# Designing a nanobody against a Photorhabdus RelE/ParE toxin

The target is a type II toxin-antitoxin system RelE/ParE family toxin from Photorhabdus.

Target sequence: MSSVIVTPAATRDINRLIDFLYQRDTVAAKSALSIISKHIQALESNVLSGRPTEIYPLFELIIPFGGTGYILLYRELPGSNTRYILAIRHQREINYKH

Starting nanobody, numbered sequentially: QVQLQESGGGLVQAGGSLRLSCKASGITFSDVMTTWYRQAPGKERELVALITTGGHAVTVDSVKGRFTISRDNVQNTVYLEMNNLKPEDTAVYYCNAQDLGSGPSYWGQGTQVTVSS

The two are predicted to dock like this:
């Protein structure tokens, strides 16, 4: 079982995504939190694991939501039981801030 | 120094209501994302509701329609209104404030909510 830490950067991403969705679709905004939270919990319990990126030790997990979804970037070092969530982006927002 | 103080917990009968408060000193709630978490004995801490710096409130599906998060900028206080409470809502409820700059995350000490069947 891995522990998960949501970094300040990922928290800023959640704040921005919720505010953006709220202005466009309040129903989607309310659902997005639940879906993101469920996937974070799945990482913590090892029910899900992301795929490796080109940059070791970075991994990404696709979070499906509606017709698109979110991409969650996390770091996991060998020998560590901790996954650090670094960024969360909507699929149309392909830039990650590291 | 930043401090968060939760209050308003207690023992309530199923179907009842409680209002939790999180009062802050050392930060201004309109500058942070505020989240309510809960942790039942033997379970992992889980997110329940959040309110963004922009004032947009959201809840998870398990409490949708029953819980409401709100913020009073004059009182520098965040609330969690809990209605139609169920025994499975029994937990310690924690307030969390996350500075969106480079600052750290802050936690309160928690307030116990117990819902009798």
């Amino acid at each position: 079982m891995s522990s998960v830490i949501v970094t300040p950067a990922a928290t800023r991403d959640i704040n921005r995504l919720i505010d953006f969705l709220y202005q466009r679709d309040t129903v989607a905004a309310k659902s997005a939190l639940s879906i993101i939270s469920k996937h974070i919990q799945a990482l913590e319990s090892n029910v899900l694991s992301g795929r490796p990126t080109e940059i070791y030790p970075l991994f990404e997990l696709i979070i499906p939501f509606g017709g698109t979804g979110y991409i969650l970037l996390y770091r996991e070092l060998p020998g560590s039981n901790t996954r650090y969530i670094l960024a969360i982006r909507h699929q149309r927002e392909i830039n990650y801030k590291h | 120094q930043v401090q968060l103080q939760e209050s308003g917990g207690g023992l309530v009968q199923a179907g009842g209501s409680l209002r939790l408060s999180c009062k802050a000193s050392g930060i201004t709630f309109s500058d942070v994302m505020t989240t309510w978490y809960r942790q039942a004995p033997g379970k992992e801490r889980e997110l329940v509701a959040l309110i963004t710096t922009g004032g947009h409130a959201v809840t998870v599906d398990s409490v949708k329609g029953r819980f409401t998060i709100s913020r009073d900028n004059v009182q520098n206080t965040v609330y969690l209104e809990m209605n139609n409470l169920k025994p499975e809502d029994t937990a310690v409820y924690y307030c969390n404030a996350q500075d969106l700059g480079s600052g750290p995350s802050y936690w309160g000490q928690g307030t116990q909510v117990t819902v009798s069947s």

All structures and effects on binding described here are computed predictions, and none is a measurement.

## T to I at position 53, L to I at position 100

Together, these edits likely disfavor complex formation. In the starting design, T53 in CDR2 hydrogen bonds to target N15, while L100 in CDR3 packs against target R12 and N15. Isoleucine removes the hydroxyl at the first site and moves the branch closer to the backbone at the second. The variant has no reliable pose, so neither edit can be singled out.

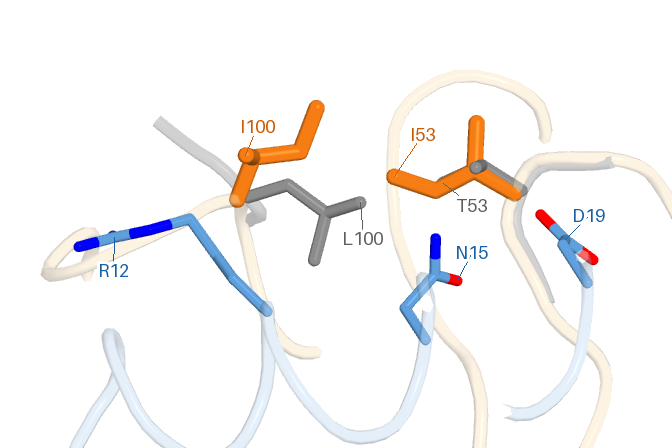
Isoleucines 53 and 100 overlaid on the earlier pose near R12, N15 and D19, with old side chains gray, new ones orange and target residues blue. Here and below, any dashes link polar atoms that lie close in one sampled model; the text goes by what most predictions agree on, which may be fewer bonds.

## G to H at position 54, Q to E at position 98, L to P at position 100

The predicted effect of these edits on binding is detrimental, and no dependable pose emerges. Binder G54 only grazes target D19, and Q98 rests on target P8 and T11. Glutamate brings a charge to that largely uncharged patch, and proline constrains CDR3, so either could be costly.

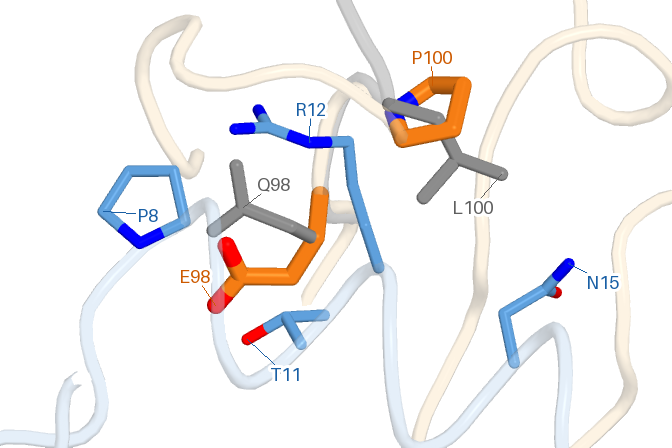
Q to E at 98 and L to P at 100, overlaid on the earlier pose by target P8, T11, R12 and N15.

## T to G at position 53, V to P at position 58, L to P at position 100

Computed against the running best, this combination comes out negative for binding. It strips the hydroxyl from position 53 and replaces both L100 and V58, a CDR2 residue lying against target I18, K30 and L33. Two prolines may distort the binding loops, but the placement is too uncertain to tell.

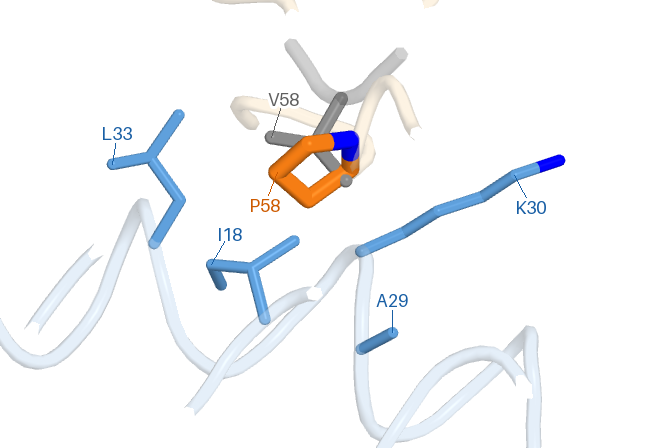
V to P at 58, overlaid on the earlier pose by target I18, A29, K30 and L33.

## M to R at position 33

With arginine here, predicted binding is worse. M33 in CDR1 packs against target T11, I14 and N15, and the variant finds no convincing pose. A positive charge probably sits badly on this partly hydrophobic helix face, next to the target's own R12.

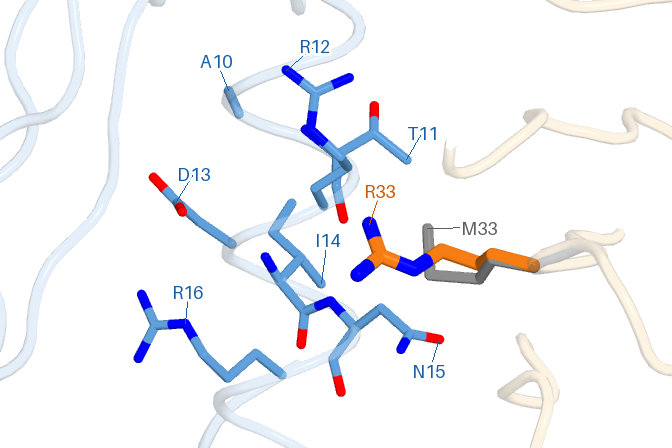
M to R at 33, overlaid on the earlier pose beside target A10 through R16.

## L to F at position 50, Q to V at position 98

This pair is predicted to make the binder far more potent at binding the target. In CDR2, L50 reached only target L33, whereas F50 spans I14 and L33. V98 keeps glutamine's contacts with target P8 and T11 and adds R12. Both changes plausibly improve nonpolar packing, though their shares cannot be separated.

The pose also shifts. Framework Y37 now packs on target I5 and hydrogen bonds to the V6 backbone. Binder E44 leaves the like-charged target E44 for target S3, while binder L47 loses target L33 and binder T52 loses N15. This variant becomes the running best.

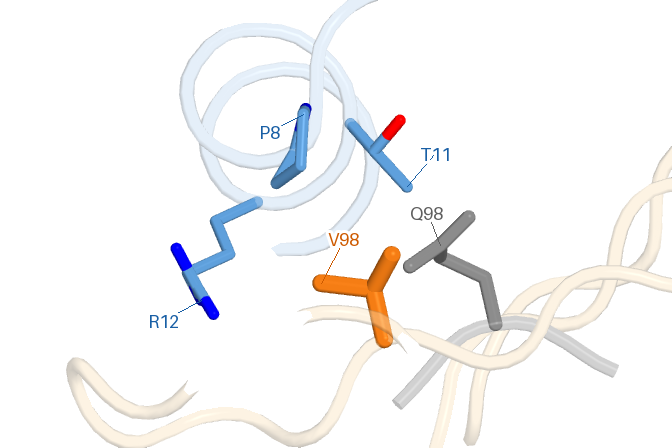
Q to V at 98, with target P8, T11 and R12.

## D to S at position 99

Serine at 99 likely disfavors complex formation. D99 in CDR3 holds target R12 through both a backbone hydrogen bond and a salt bridge, and serine keeps only the former. Losing the charge pair is the probable cost in this pose, and binder F50 also slips off target I14.

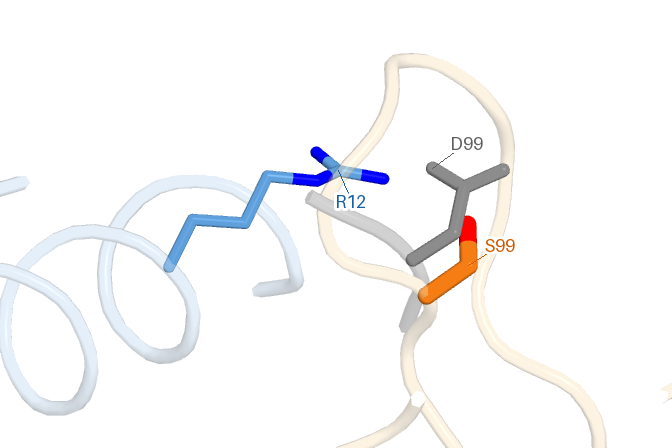
D to S at 99, with target R12.

## F to T at position 50, G to L at positions 101 and 103

The modelled effect of these edits is strongly detrimental, leaving no trustworthy pose. Threonine is probably too short to span target I14 and L33 as F50 does. The two CDR3 glycines make backbone hydrogen bonds to target R12, which leucines might crowd out.

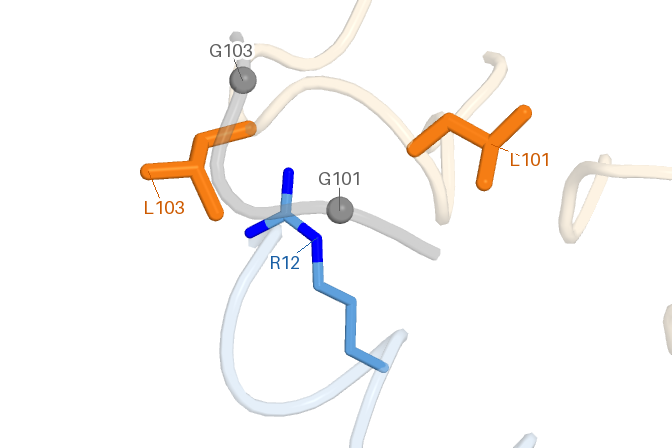
G to L at 101 and 103, overlaid on the earlier pose by target R12.

## M to E at position 33, F to D at position 50, G to S at position 101

Against the running best, this variant computes as sharply negative for binding, with its position on the target unresolved. It puts carboxylates where binder M33 and F50 cover target I14, and burying charge on a nonpolar surface is usually expensive. Serine may also disturb the backbone bond from 101 to target R12.

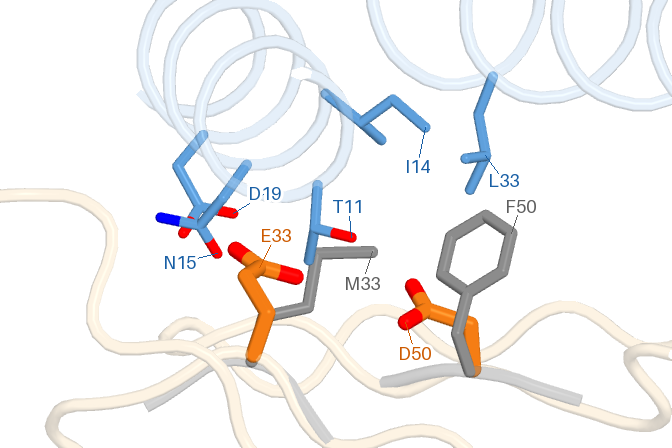
M to E at 33 and F to D at 50, overlaid on the earlier pose by target T11, I14, N15, D19 and L33.

## D to T at position 99, S to R at position 102, S to D at position 105

Under these CDR3 edits, binding is expected to be much worse. Threonine cannot form the salt bridge to target R12, arginine brings a like charge to a position that brushes R12, and aspartate replaces a serine resting on target P8. With no settled pose, each remains only a possible cause.

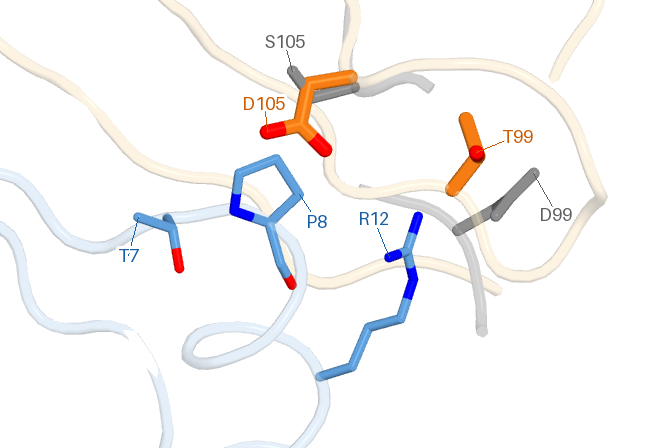
D to T at 99 and S to D at 105, overlaid on the earlier pose by target T7, P8 and R12.

## G to P at position 54, L to G at position 100, G to E at position 103

These edits render the binder much less potent in the prediction, and its placement becomes unreliable. Glycine gives up the packing of L100 on target N15, and proline stiffens CDR2 near target D19. Glutamate might seem a good partner for target R12, but G103 binds it through the backbone, which may need glycine's flexibility.

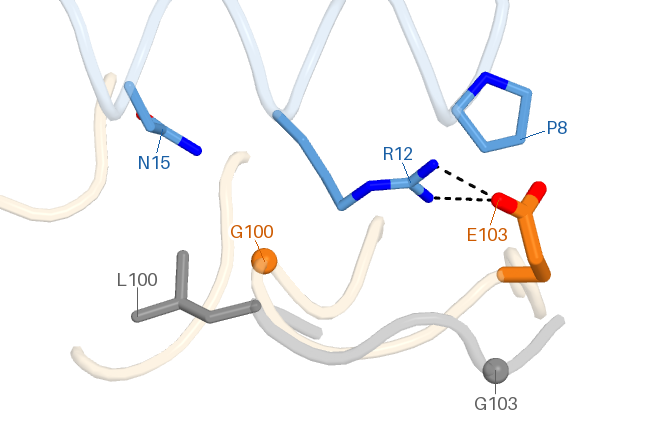
L to G at 100 and G to E at 103, with target P8, R12 and N15.

## V to T at position 58, L to Y at position 100

This pair likely disfavors complex formation by a wide margin. Threonine has valine's shape but brings a hydroxyl to the contact with target L33, and tyrosine needs more room than leucine beside target N15. No credible pose is available to distinguish the two explanations.

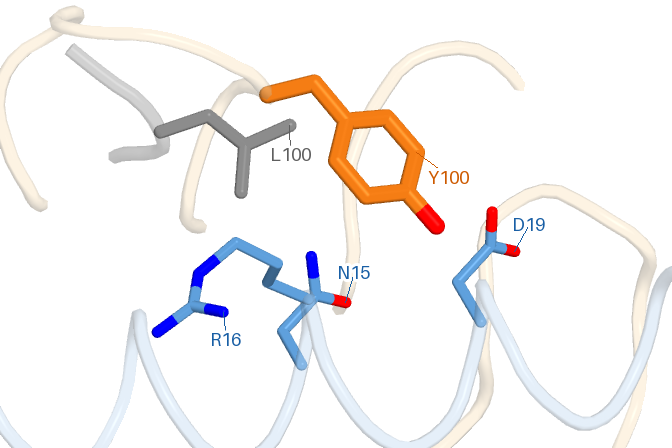
L to Y at 100, with target N15, R16 and D19.

## T to N at position 53, V to L at position 98

The computed effect of these edits is very unfavorable, with no well-defined pose. In the running best, T53 hydrogen bonds to target N15 and D19, and V98 sits against target P8, T11 and R12. Both replacements keep the general chemistry but reach farther, suggesting that at least one site is sensitive to shape.

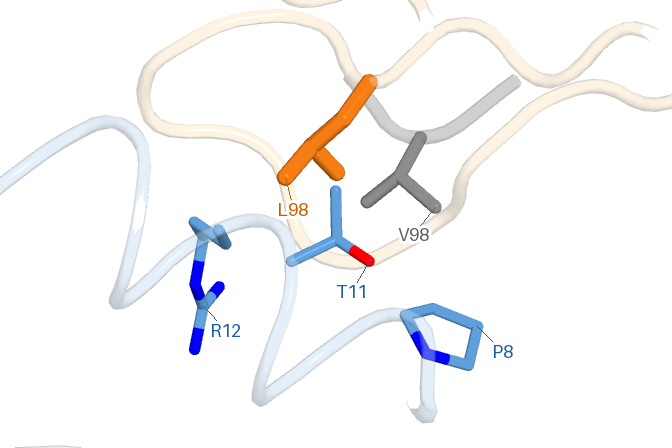
V to L at 98, with target P8, T11 and R12.

## G to S at position 54, G to E at position 103

Compared with the running best, the predicted outcome is heavily negative for binding. Side chains appear where glycines skim target D19 and bond to target R12, and the binder no longer docks convincingly. Glutamate at 103 again accompanies a large loss, though it is never tested alone.

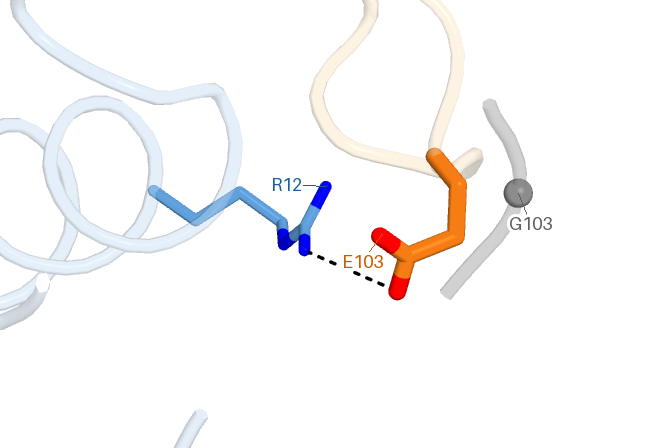
G to E at 103, with target R12.

## H to Y at position 56, G to A at position 101

With these edits, modelled binding is worse. Y56 in CDR2 packs on target Y22 just as histidine did. A101, however, loses the backbone hydrogen bond to target R12 and keeps only a glancing contact, while binder F50 loses target I14. The contacts point more toward the alanine, without isolating it.

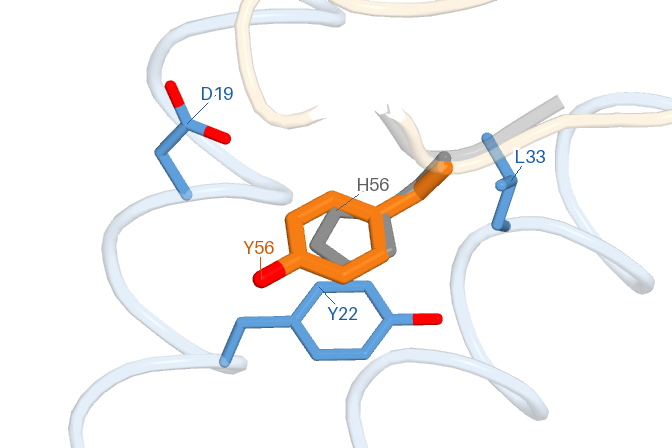
H to Y at 56, with target D19, Y22 and L33.

## V to I at position 98, G to P at position 101

This pair is expected to leave the binder far less potent, and it yields no firm pose. Isoleucine adds a carbon against target P8, T11 and R12. Proline restricts the backbone where G101 bonds to R12, which looks like the more disruptive change.

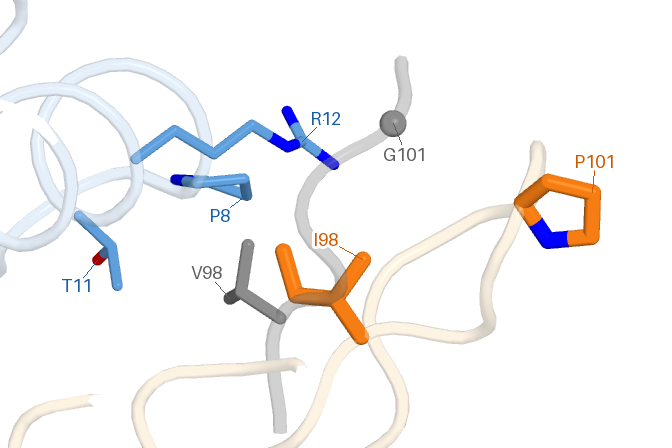
V to I at 98 and G to P at 101, overlaid on the earlier pose by target P8, T11 and R12.

## T to I at position 53

On its own, isoleucine at 53 likely disfavors complex formation. It retains the backbone bond and packing with target N15 but loses the side-chain hydrogen bonds to N15 and D19, and binder L100 also comes off N15. The hydroxyl appears to matter more than nonpolar bulk here.

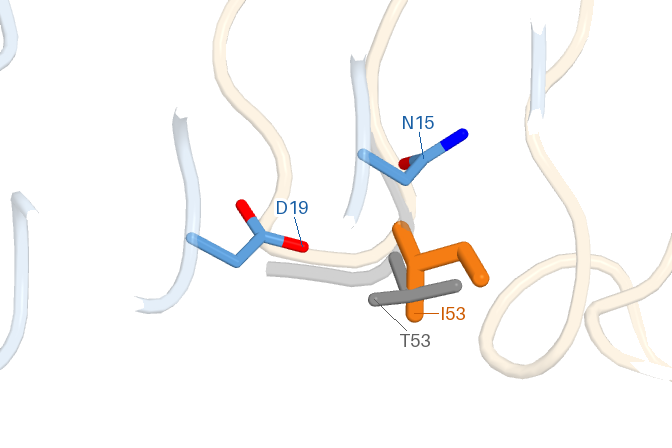
T to I at 53, with target N15 and D19.

## T to S at position 53

The predicted effect of serine at 53 is favorable. It keeps threonine's hydrogen bonds to target N15 and D19, consistent with a need for the hydroxyl. Its packing on N15 disappears, as does that of binder F50 on target I14, so the contacts do not explain the gain. This is the new running best.

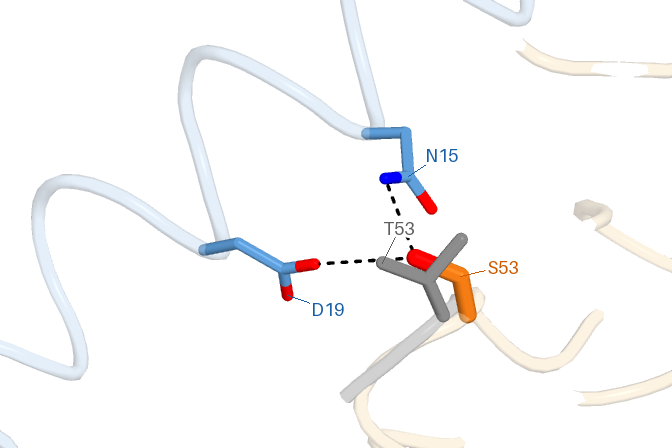
T to S at 53, with target N15 and D19.

## V to S at position 32, S to T at position 53, D to S at position 99

Computed against the running best, this combination is positive for binding and is carried forward. Position 32 in CDR1 has no steady target contact with either residue. The restored T53 bonds to target N15 but no longer D19. S99 keeps the backbone bond to target R12, and because D99 had already lost its salt bridge, serine may cost less than before.

The pose shifts again. Binder M33 trades target I14 for R12, binder Y37 leaves target I5 and V6, and binder E44 returns to target E44. These changes offer no clear reason for the improvement, and no single edit can take the credit.

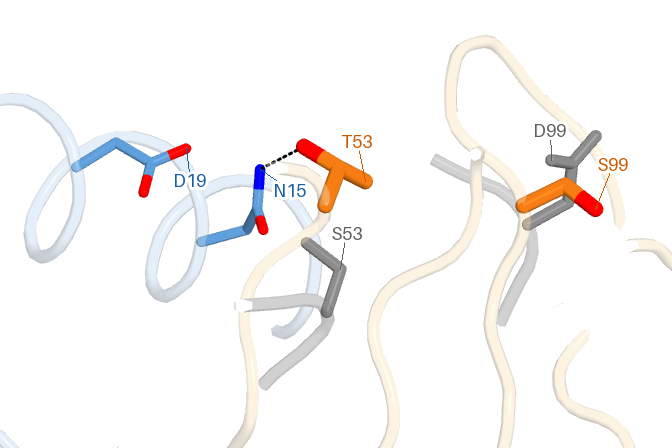
S to T at 53 and D to S at 99, with target N15 and D19.

## T to L at position 35, F to R at position 50

Under these edits, predicted binding is far worse, and no pose is reliable. F50 now lies against target T11, I14, N15, I18 and L33, so arginine would put a charge into a largely hydrophobic patch. Leucine also adds bulk in CDR1, where T35 only brushes target T11.

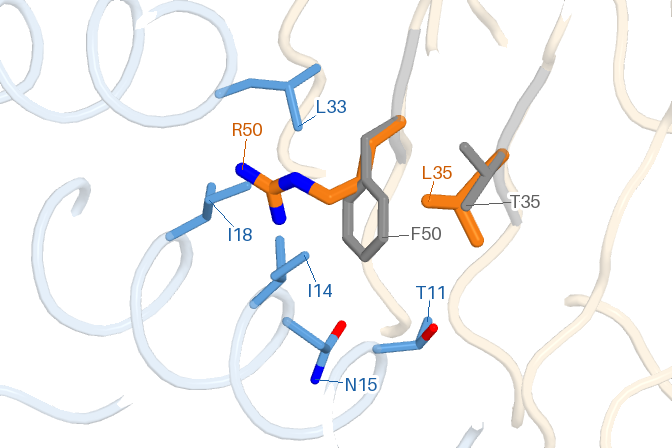
T to L at 35 and F to R at 50, overlaid on the earlier pose by target T11, I14, N15, I18 and L33.

## What this target wants from a binder

The best design overall carries V to S at position 32, L to F at 50, Q to V at 98 and D to S at 99. It is predicted to bind far better than the start, with a confidently modelled interface.

Final sequence: QVQLQESGGGLVQAGGSLRLSCKASGITFSDSMTTWYRQAPGKERELVAFITTGGHAVTVDSVKGRFTISRDNVQNTVYLEMNNLKPEDTAVYYCNAVSLGSGPSYWGQGTQVTVSS

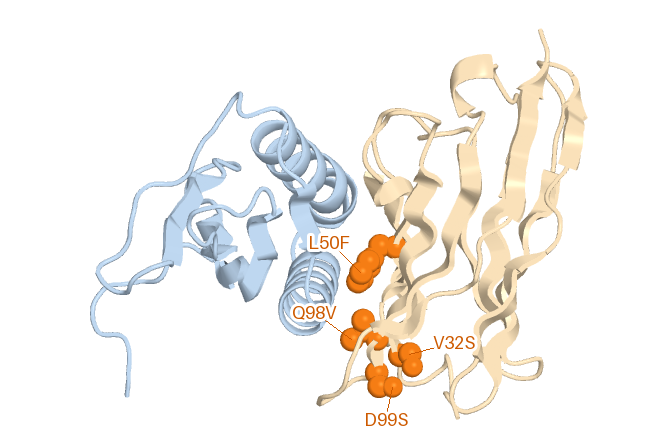
The final complex, with the target pale blue, the binder pale orange and side chains that differ from the start as orange spheres.

The predictions favor nonpolar cover for the target's helical surface. Binder F50 spans target I14, I18 and L33, supported by M33 on T11, R12 and N15 and by V58 on I18, Y22 and L33. A compact V98 suits target P8, T11 and R12. Framework L47 and V60 add packing on target L33, while D61 and E46 hydrogen bond to target S34 and Q41, respectively.

The polar residues of the target are best met with hydrogen bonds. A small hydroxyl side chain at binder position 53, serine or threonine, serves target N15, and binder T52 and H56 engage D19. Target R12 is held by the CDR3 backbone at 99 and 101 to 103, and the final design manages without a salt bridge from 99.

The predictions argue against arginine at binder position 33 and isoleucine at 53. On evidence from combined edits only, they also discourage charge at 33 or 50, larger side chains at 98, prolines in the binding loops, and replacing L100 or the glycines at 54, 101 and 103.